# Varying an antibody Fv against methylmalonyl-CoA mutase

The surface this antibody covered on methylmalonyl-CoA mutase was largely helical, with adjoining strands and loops. It mixed many acidic side chains with small alanines, a pair of phenylalanines and an arginine. All structures and binding outcomes here were predicted by a model; none was measured in an assay.

Target sequence, possibly a single domain of the enzyme: MSEDSTRNVRCLVAKVGLDGHDRGAHVITRAFRDAGFEVIYSGLHKAPDEIVQAAVQEDVDVLGISILSGAHNTLVPKIIEGLAEYDAAEDTLVIVGGIIPDEDRADLEAAGVDAIFGPGTPMADTISFIESNAPHRD

Starting Fv: VH: QVQLVQSGAEVKKPGASVKVSCKASGYNFKFNYMHWVRQAPGQGLEWMGYIYPLDGLTEYNQKFKDRVTMTRDTSTSTVYMELSSLRSEDTAVYYCARYGIRRRSLDYWGQGTLVTVSS VL: DVVMTQSPLSLPVTLGQPASISCRSSQSLLLFERINLLHWFQQRPGQSPRRLIYKASNRDSGVPDRFSGSGSGTDFTLKISRVEAEDVGVYYCSQSRKLPYTFGGGTKVEIK

The two are predicted to dock like this:
Amino acid sequence: MSEDSTRNVRCLVAKVGLDGHDRGAHVITRAFRDAGFEVIYSGLHKAPDEIVQAAVQEDVDVLGISILSGAHNTLVPKIIEGLAEYDAAEDTLVIVGGIIPDEDRADLEAAGVDAIFGPGTPMADTISFIESNAPHRD
Amino acid sequence: QVQLVQSGAEVKKPGASVKVSCKASGYNFKFNYMHWVRQAPGQGLEWMGYIYPLDGLTEYNQKFKDRVTMTRDTSTSTVYMELSSLRSEDTAVYYCARYGIRRRSLDYWGQGTLVTVSS
Amino acid sequence: DVVMTQSPLSLPVTLGQPASISCRSSQSLLLFERINLLHWFQQRPGQSPRRLIYKASNRDSGVPDRFSGSGSGTDFTLKISRVEAEDVGVYYCSQSRKLPYTFGGGTKVEIK
């Protein structure tokens, strides 16, 4: 853990694909803000390239991807590949939240996901993970 | 500092089981996958599988799938690897090793546990 | 499974001379066509493996600068610019690109 505070950690909370459920993302956004992170919420129905553009333009430390649609095997790798095209993949901690089948988790991690949190994961654990693992800034 | 301390050496007969422990300290135990790698005497390294301590999810090398079980106890920051139906070729040093999230490789290793299977 | 092939298997070297170890994978280890998930480990006699190099070319903390890694995709090299007595041991390459994780067969470095 860096001596520098993670309280200036900048997060993008993203809903990807055709997922119309916004309520969980707003709960996450509020909890992260209460923990002291700067939080940007992408809004609903964003395509992978839109999420990548937001993450790159805002120079985020953390990208939290919320998925309920089951399209995670396609959309998440596209987002991470997009971050890499802008040389941002190694500078961005990528977290996926939602219902992810156990058999798909290894492939998502191999694609560059740093952590996968199921619906039962306490928010405090997610916040603690970010505090411990967010990239350092100079 | 990160430390992984394993249980002591064991001698087993063929057909028995062994359960090796690995106690972690110096980091947030729940967030790093813990891997198990074994090394038969005079041989190279062989990956056995991993466990994610946060939720207990495991992945096993297909070679061991029917004989290996990995578990964890978050209250003691300890992972366990149990290998059943032991054979003489299971004689090896068994290592736990932590997976580094950002660097995507095994960064800290336990001291190893020698398991000897002899008839 | 990704097969990792090291050469040589045994590398006797004179103190102060360079050493070079080759590792070849049966599949590309590139993530994002940019990041090589290939790592080098040192195992001194009687000890656990120790990471030397991660992601092909990055020295781990506390690793002397005489160690360097290079290569990309399927072909990788570990170099020791001037071998010292404490460098005796077995060196392994390892990949973390695909499960199951696999290791090269090892290269035993000895002082002749």

Numbering runs sequentially along each chain, not by an antibody scheme. Binder residues are labelled heavy or light, and their contact partners belong to the target. Each candidate was made from the best design so far and compared with it.

## Light Leu31His

Light Leu31, in CDR-L1, rested against target Ala111. The Leu31His change was predicted to compromise affinity and was dropped. Histidine hydrogen-bonded to the backbone of Ala110 and Ala111, but heavy Arg104 lost its hold on Gly112 and Asp114. The new polar contacts may have come at the expense of that neighbouring anchor.

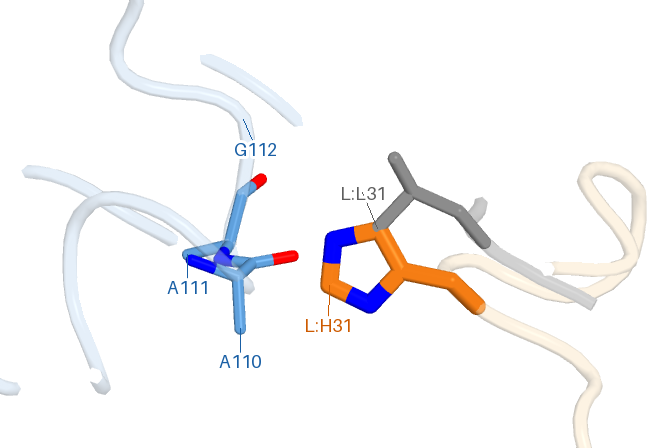
Light Leu31His beside target Ala110, Ala111 and Gly112, with the old side chain gray, the new one orange and the target blue. These views use one predicted model apiece and draw its polar contacts as dashes; the description keeps to bonds found in a majority of the models.

## Light Leu31Ile

The next candidate replaced the same leucine, lying on Ala111, with its isomer. With Leu31Ile in place, the binder was predicted to underperform the best design so far, so leucine stayed. Isoleucine only grazed Ala110, suggesting that shape mattered here as well as hydrophobicity.

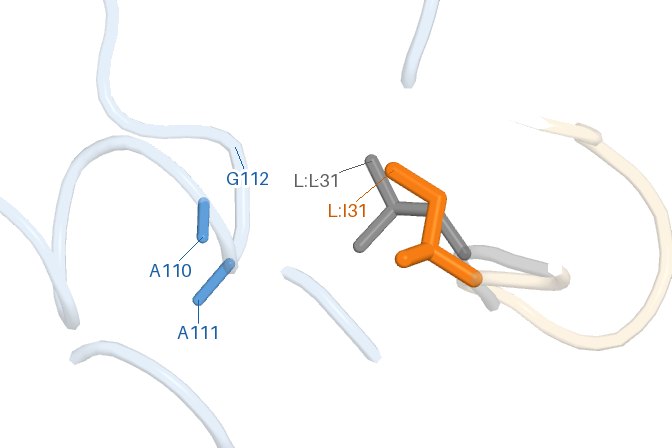
Light Leu31Ile with target Ala110, Ala111 and Gly112.

## Heavy Ile101Val and light Phe32Trp

Heavy Ile101, in CDR-H3, lay against target Asp114 and Phe129, while light Phe32 covered Ile80, Glu81, Ala84, Ala89 and Ala111. For predicted binding, the pair was beneficial, and both changes were carried forward.

Valine kept the old contacts and added Asn133. Tryptophan retained Ile80, Ala84 and Ala89, reached Gly112 and hydrogen-bonded to the Ala111 backbone. An indole plausibly suits this patch, where small residues leave room for a broad ring and expose backbone to its NH. Neither change was tested alone, so the credit cannot be divided.

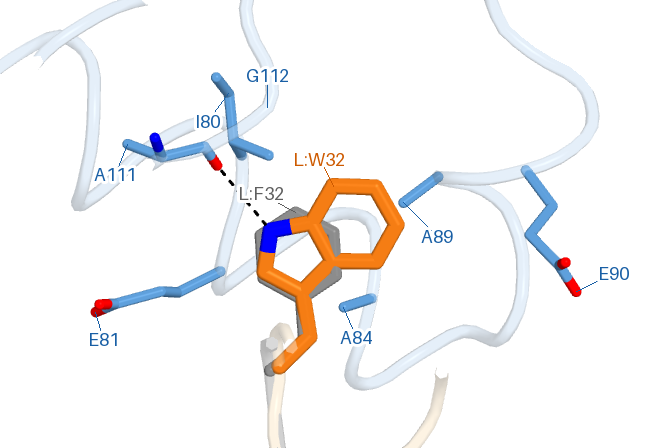
Light Phe32Trp among target Ile80, Ala84, Ala89, Ala111 and Gly112.

## Light Leu31Ala

Light Leu31, still beside target Ala111, was trimmed to alanine. The modelled effect on binding was negative, and the candidate was set aside. Alanine scarcely reached Ala110, light Trp32 shifted from Ala89 toward Ala111, and light Arg97 lost a hydrogen bond to the Ala110 backbone. Although heavy Arg104 gained backbone bonds, leucine's bulk may have been needed to position its neighbours.

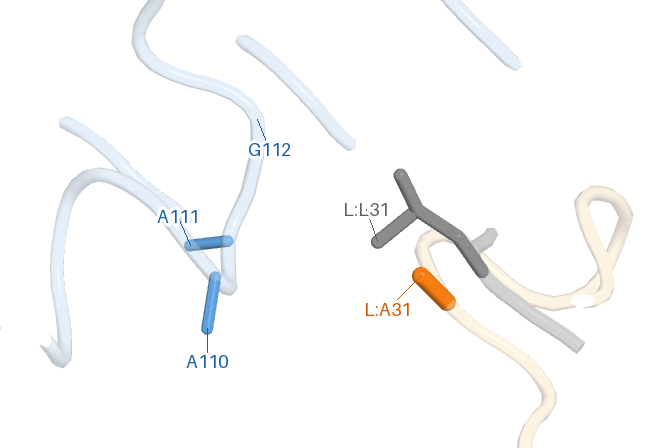
Light Leu31Ala near target Ala110, Ala111 and Gly112.

## Heavy Phe31Tyr

Heavy Phe31, in CDR-H1, sat against target Asp125, Ser128 and Phe129. Phe31Tyr compromised predicted affinity and was not kept. Tyrosine hydrogen-bonded to Asp125 and reached Phe117 but left Ser128, and light Arg97 lost its bond to Ala110. The longer aromatic side chain may have been awkward to accommodate.

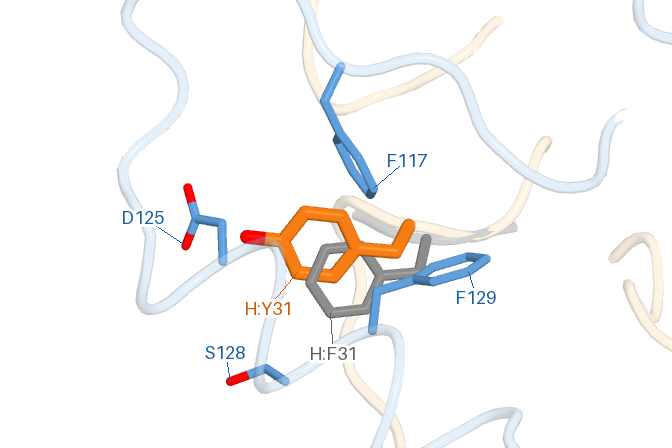
Heavy Phe31Tyr with target Phe117, Asp125, Ser128 and Phe129.

## Heavy Tyr50Ile

Heavy Tyr50, in CDR-H2, only brushed target Ala106. With Tyr50Ile in place, the modelled binder fell short of the best design so far, and tyrosine remained. Isoleucine made no persistent target contact. So small a loss hardly explains the result; the ring may have supported the surrounding loops.

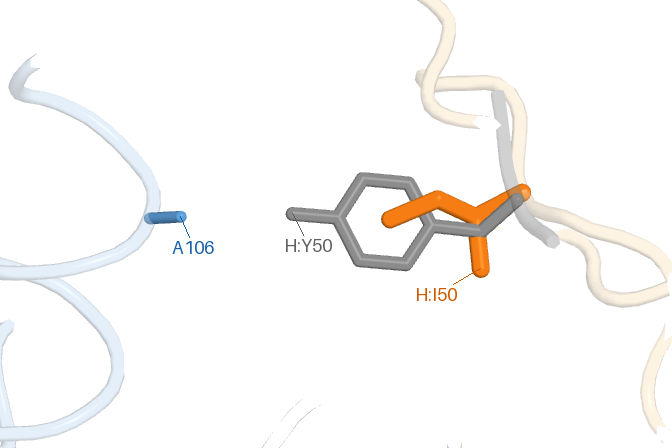
Heavy Tyr50Ile near target Ala106.

## Heavy Leu57Tyr

Heavy Leu57, also in CDR-H2, leaned on target Asp102 and Arg105. For computed binding, Leu57Tyr was beneficial, and it was adopted. Tyrosine touched the same residues, so the contacts alone do not explain the gain. A polar aromatic ring might suit these charged neighbours better than leucine.

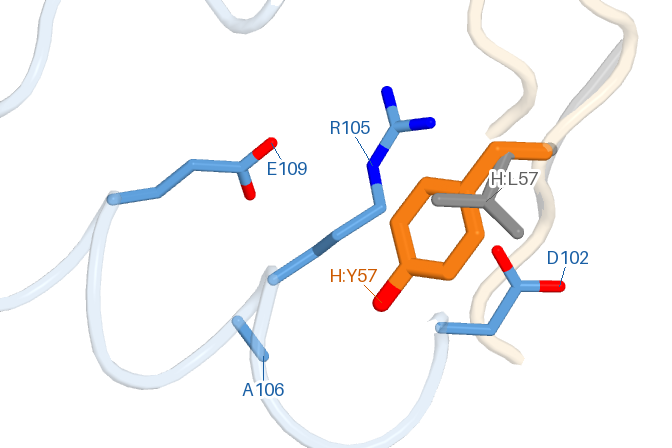
Heavy Leu57Tyr beside target Asp102 and Arg105.

## Heavy Phe31Leu

This candidate put leucine in place of heavy Phe31, against target Asp125, Ser128 and Phe129. The predicted effect on binding was positive, and the change was carried forward. Leucine preserved those contacts, while heavy Arg102 recovered a salt bridge to Asp114 seen in the starting design. Taken with the tyrosine result, this suggested that the site preferred less bulk.

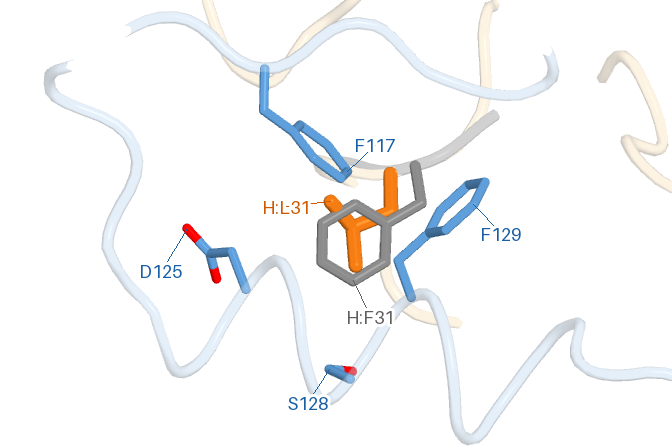
Heavy Phe31Leu with target Asp125, Ser128 and Phe129.

## Heavy Asn28Thr

Heavy Asn28, in CDR-H1, hydrogen-bonded to target Ser128. Asn28Thr was predicted to spare affinity, and without a gain it was not adopted. Threonine made only glancing contact with Ser128, and the heavy Arg102 bridge to Asp114 lapsed. The bond to serine probably contributed little, as is common where water competes.

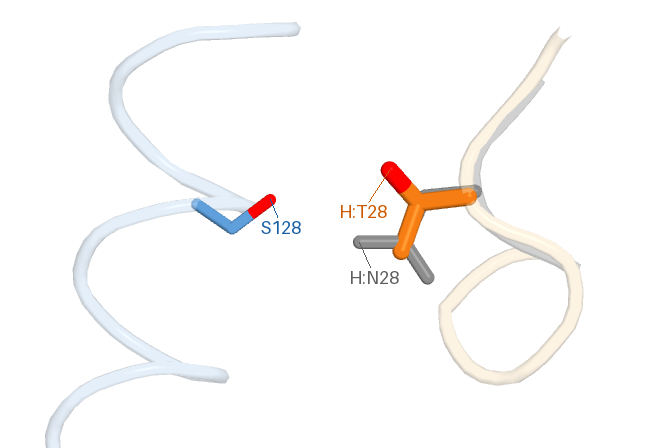
Heavy Asn28Thr beside target Ser128.

## Heavy Lys30His

Heavy Lys30 formed a salt bridge with target Asp125. With Lys30His in place, the binder appeared in the model to match the best design so far, and lysine was retained. Histidine lay against Asp125 and hydrogen-bonded to it, so a polar partner seemed sufficient without a full positive charge.

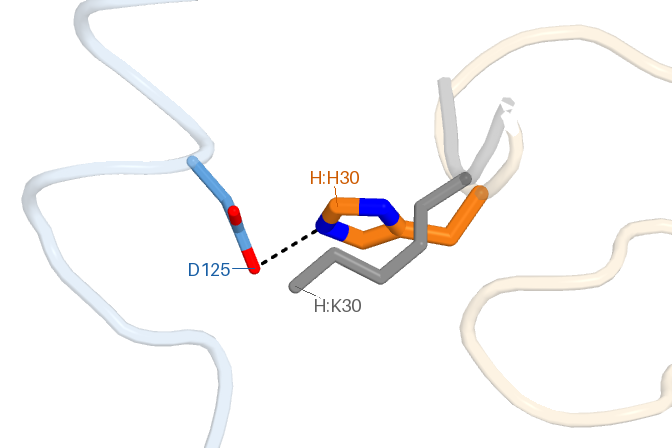
Heavy Lys30His beside target Asp125.

## Heavy Asp55Ser

Heavy Asp55, in CDR-H2, formed a salt bridge with target Arg105. For predicted binding, Asp55Ser was severely harmful, and it was rejected. Serine, shorter and uncharged, hardly reached the arginine. With no other contact changing, the lost charge pair was the likeliest cause.

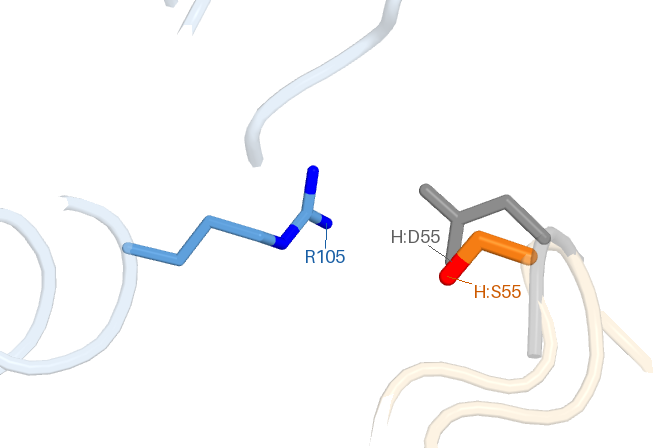
Heavy Asp55Ser near target Arg105.

## Heavy Leu31Gly

Heavy Leu31, which touched target Asp125, Ser128 and Phe129, was stripped of its side chain. The computed effect on binding was about neutral, so leucine stayed. Glycine only skimmed Phe129 and heavy Asn28 lost its bond to Ser128, while heavy Leu54 gained contact with Thr121. Leucine's earlier advantage therefore probably owed more to removing the ring than to its own packing.

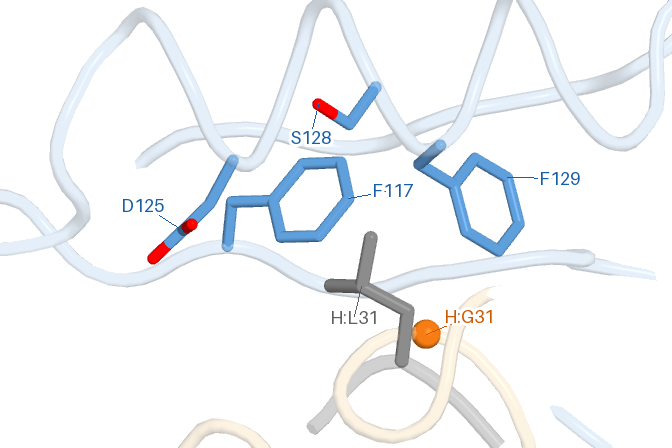
Heavy Leu31Gly with target Asp125, Ser128 and Phe129.

## Light Leu31Asp

On the light chain, Leu31 by now made only light contact with target Ala110, Ala111 and Gly112. Leu31Asp sharply compromised predicted affinity and was discarded. Aspartate just grazed Ala110, light Trp32 rearranged, and heavy Arg104 again lost Gly112 and Asp114. As with the other substitutions here, losing leucine's shape probably mattered, and a negative charge near this acidic surface may have compounded the damage.

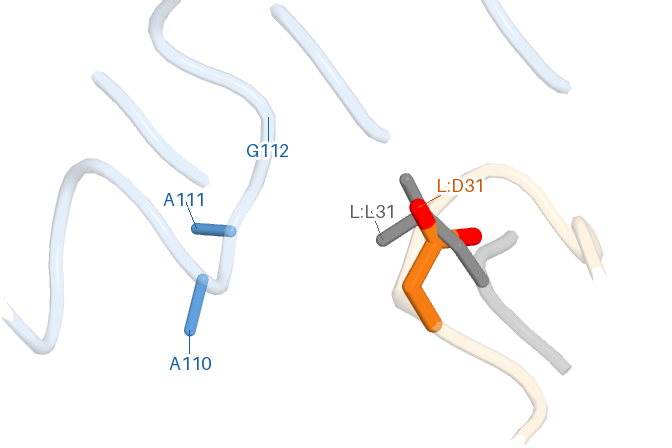
Light Leu31Asp near target Ala110, Ala111 and Gly112.

## Heavy Tyr33Trp and heavy Arg102Asn

Heavy Tyr33 lay against target Glu109 and hydrogen-bonded to it. Heavy Arg102 bridged to Asp114, bonded to the Glu90 backbone and touched Leu93 and Asn133. With both changes in place, the binder was predicted to fall far below the best design so far, and neither was kept.

Tryptophan contacted Ala115 instead of Glu109, and asparagine made only a bond to the Asn133 backbone. Giving up partners for the target's acidic residues was probably costly, though neither change can be blamed individually.

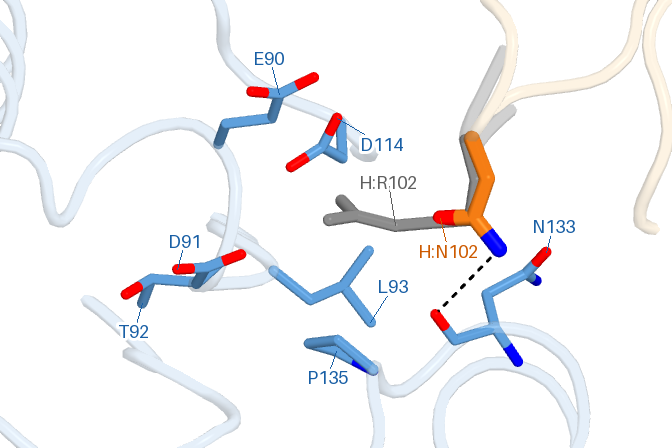
Heavy Arg102Asn among target Glu90, Leu93, Asp114 and Asn133.

## Heavy Leu54Thr

Heavy Leu54, in CDR-H2, rested on target Phe117. For modelled binding, Leu54Thr was harmful, so leucine remained. Threonine left Phe117 and only brushed Thr121 and Asp125. Heavy Leu31 picked up a contact with the ring, but apparently could not replace the lost hydrophobic cover.

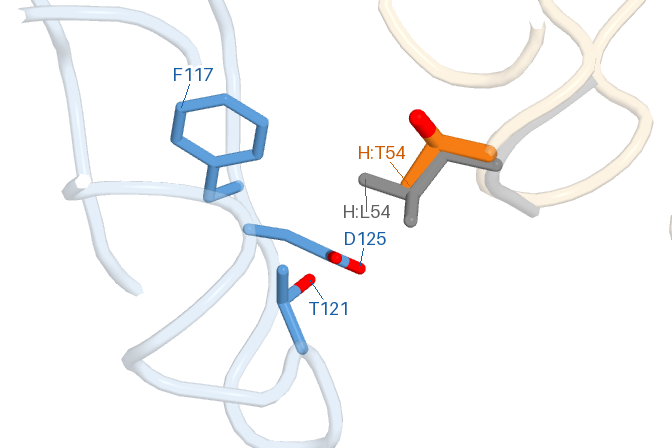
Heavy Leu54Thr with target Phe117, Thr121 and Asp125.

## Heavy Tyr57Ile and light Arg97Thr

Heavy Tyr57 lay against target Asp102 and Arg105, and light Arg97, in CDR-L3, hydrogen-bonded to the Ala110 backbone. Their joint effect on predicted binding was about neutral, and the pair was not adopted. Isoleucine kept the tyrosine's partners, threonine lost the backbone bond, and heavy Tyr33 gained one to Arg105. Both changes may have been tolerated, or their effects may have cancelled.

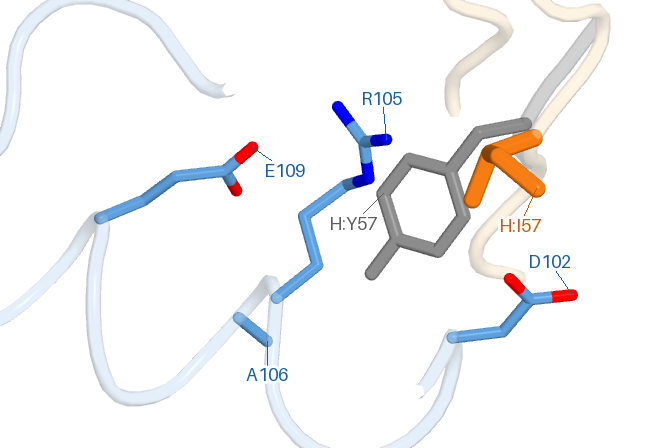
Heavy Tyr57Ile beside target Asp102 and Arg105.

## Heavy Val101Thr

Heavy Val101 touched target Asp114, Phe129 and Asn133. Val101Thr was predicted to spare affinity, and valine was retained. Threonine kept Phe129 and Asn133 but not Asp114, while heavy Arg102 traded its Asp114 bridge for a bond to the Asn133 backbone. A small branched shape seemed to suffice, with or without a hydroxyl.

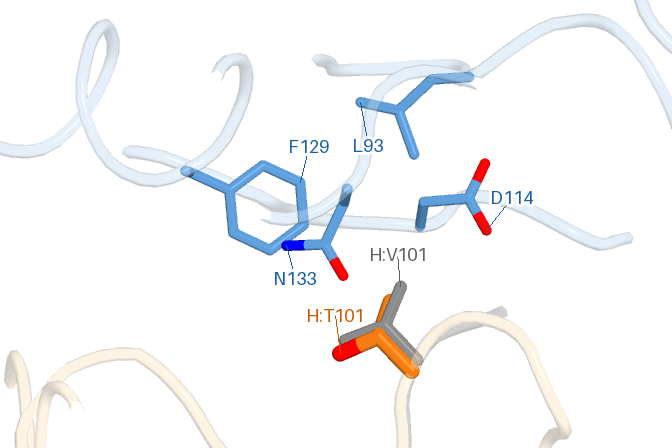
Heavy Val101Thr with target Asp114, Phe129 and Asn133.

## The resulting design

The best design overall carried heavy Phe31Leu, Leu57Tyr and Ile101Val together with light Phe32Trp. It was predicted to bind far better than the starting Fv, with a confidently modelled interface.

Final sequence: VH: QVQLVQSGAEVKKPGASVKVSCKASGYNFKLNYMHWVRQAPGQGLEWMGYIYPLDGYTEYNQKFKDRVTMTRDTSTSTVYMELSSLRSEDTAVYYCARYGVRRRSLDYWGQGTLVTVSS VL: DVVMTQSPLSLPVTLGQPASISCRSSQSLLLWERINLLHWFQQRPGQSPRRLIYKASNRDSGVPDRFSGSGSGTDFTLKISRVEAEDVGVYYCSQSRKLPYTFGGGTKVEIK

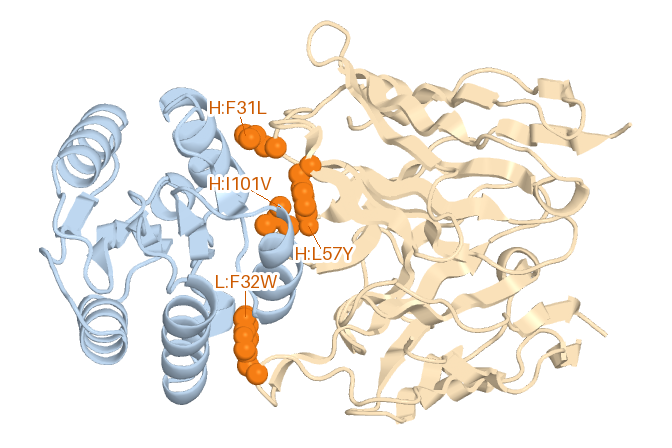
The final complex, with the target pale blue, the binder pale orange and the side chains that differ from the start shown as orange spheres.

## What this target wants from a binder

The predictions favored an acidic residue at heavy 55 facing target Arg105, with tyrosine rather than leucine beside it at heavy 57. They also favored leucine at heavy 54 over Phe117, and tyrosine at heavy 50, which hydrogen-bonded to Glu109 in the final model. Heavy Tyr33 and Arg102 were best left in place, on evidence from their joint replacement only. Heavy Arg104, light Arg34 and light Lys55 paired with target Asp114, Asp87 and Glu90 respectively, but were never varied.

Over the alanine-rich patch, the predictions favored leucine at light 31 above every alternative tried. Tryptophan at light 32 was favored in combination with valine at heavy 101, where threonine served about as well. Heavy 28 and 30 tolerated the polar alternatives tested, and heavy 31 accepted leucine or glycine.

The predictions argued against aromatic bulk at heavy 31 and, most strongly among single changes, against removing the charge at heavy 55 or introducing an acid at light 31. An added hydrogen bond was not by itself a sign of better predicted binding.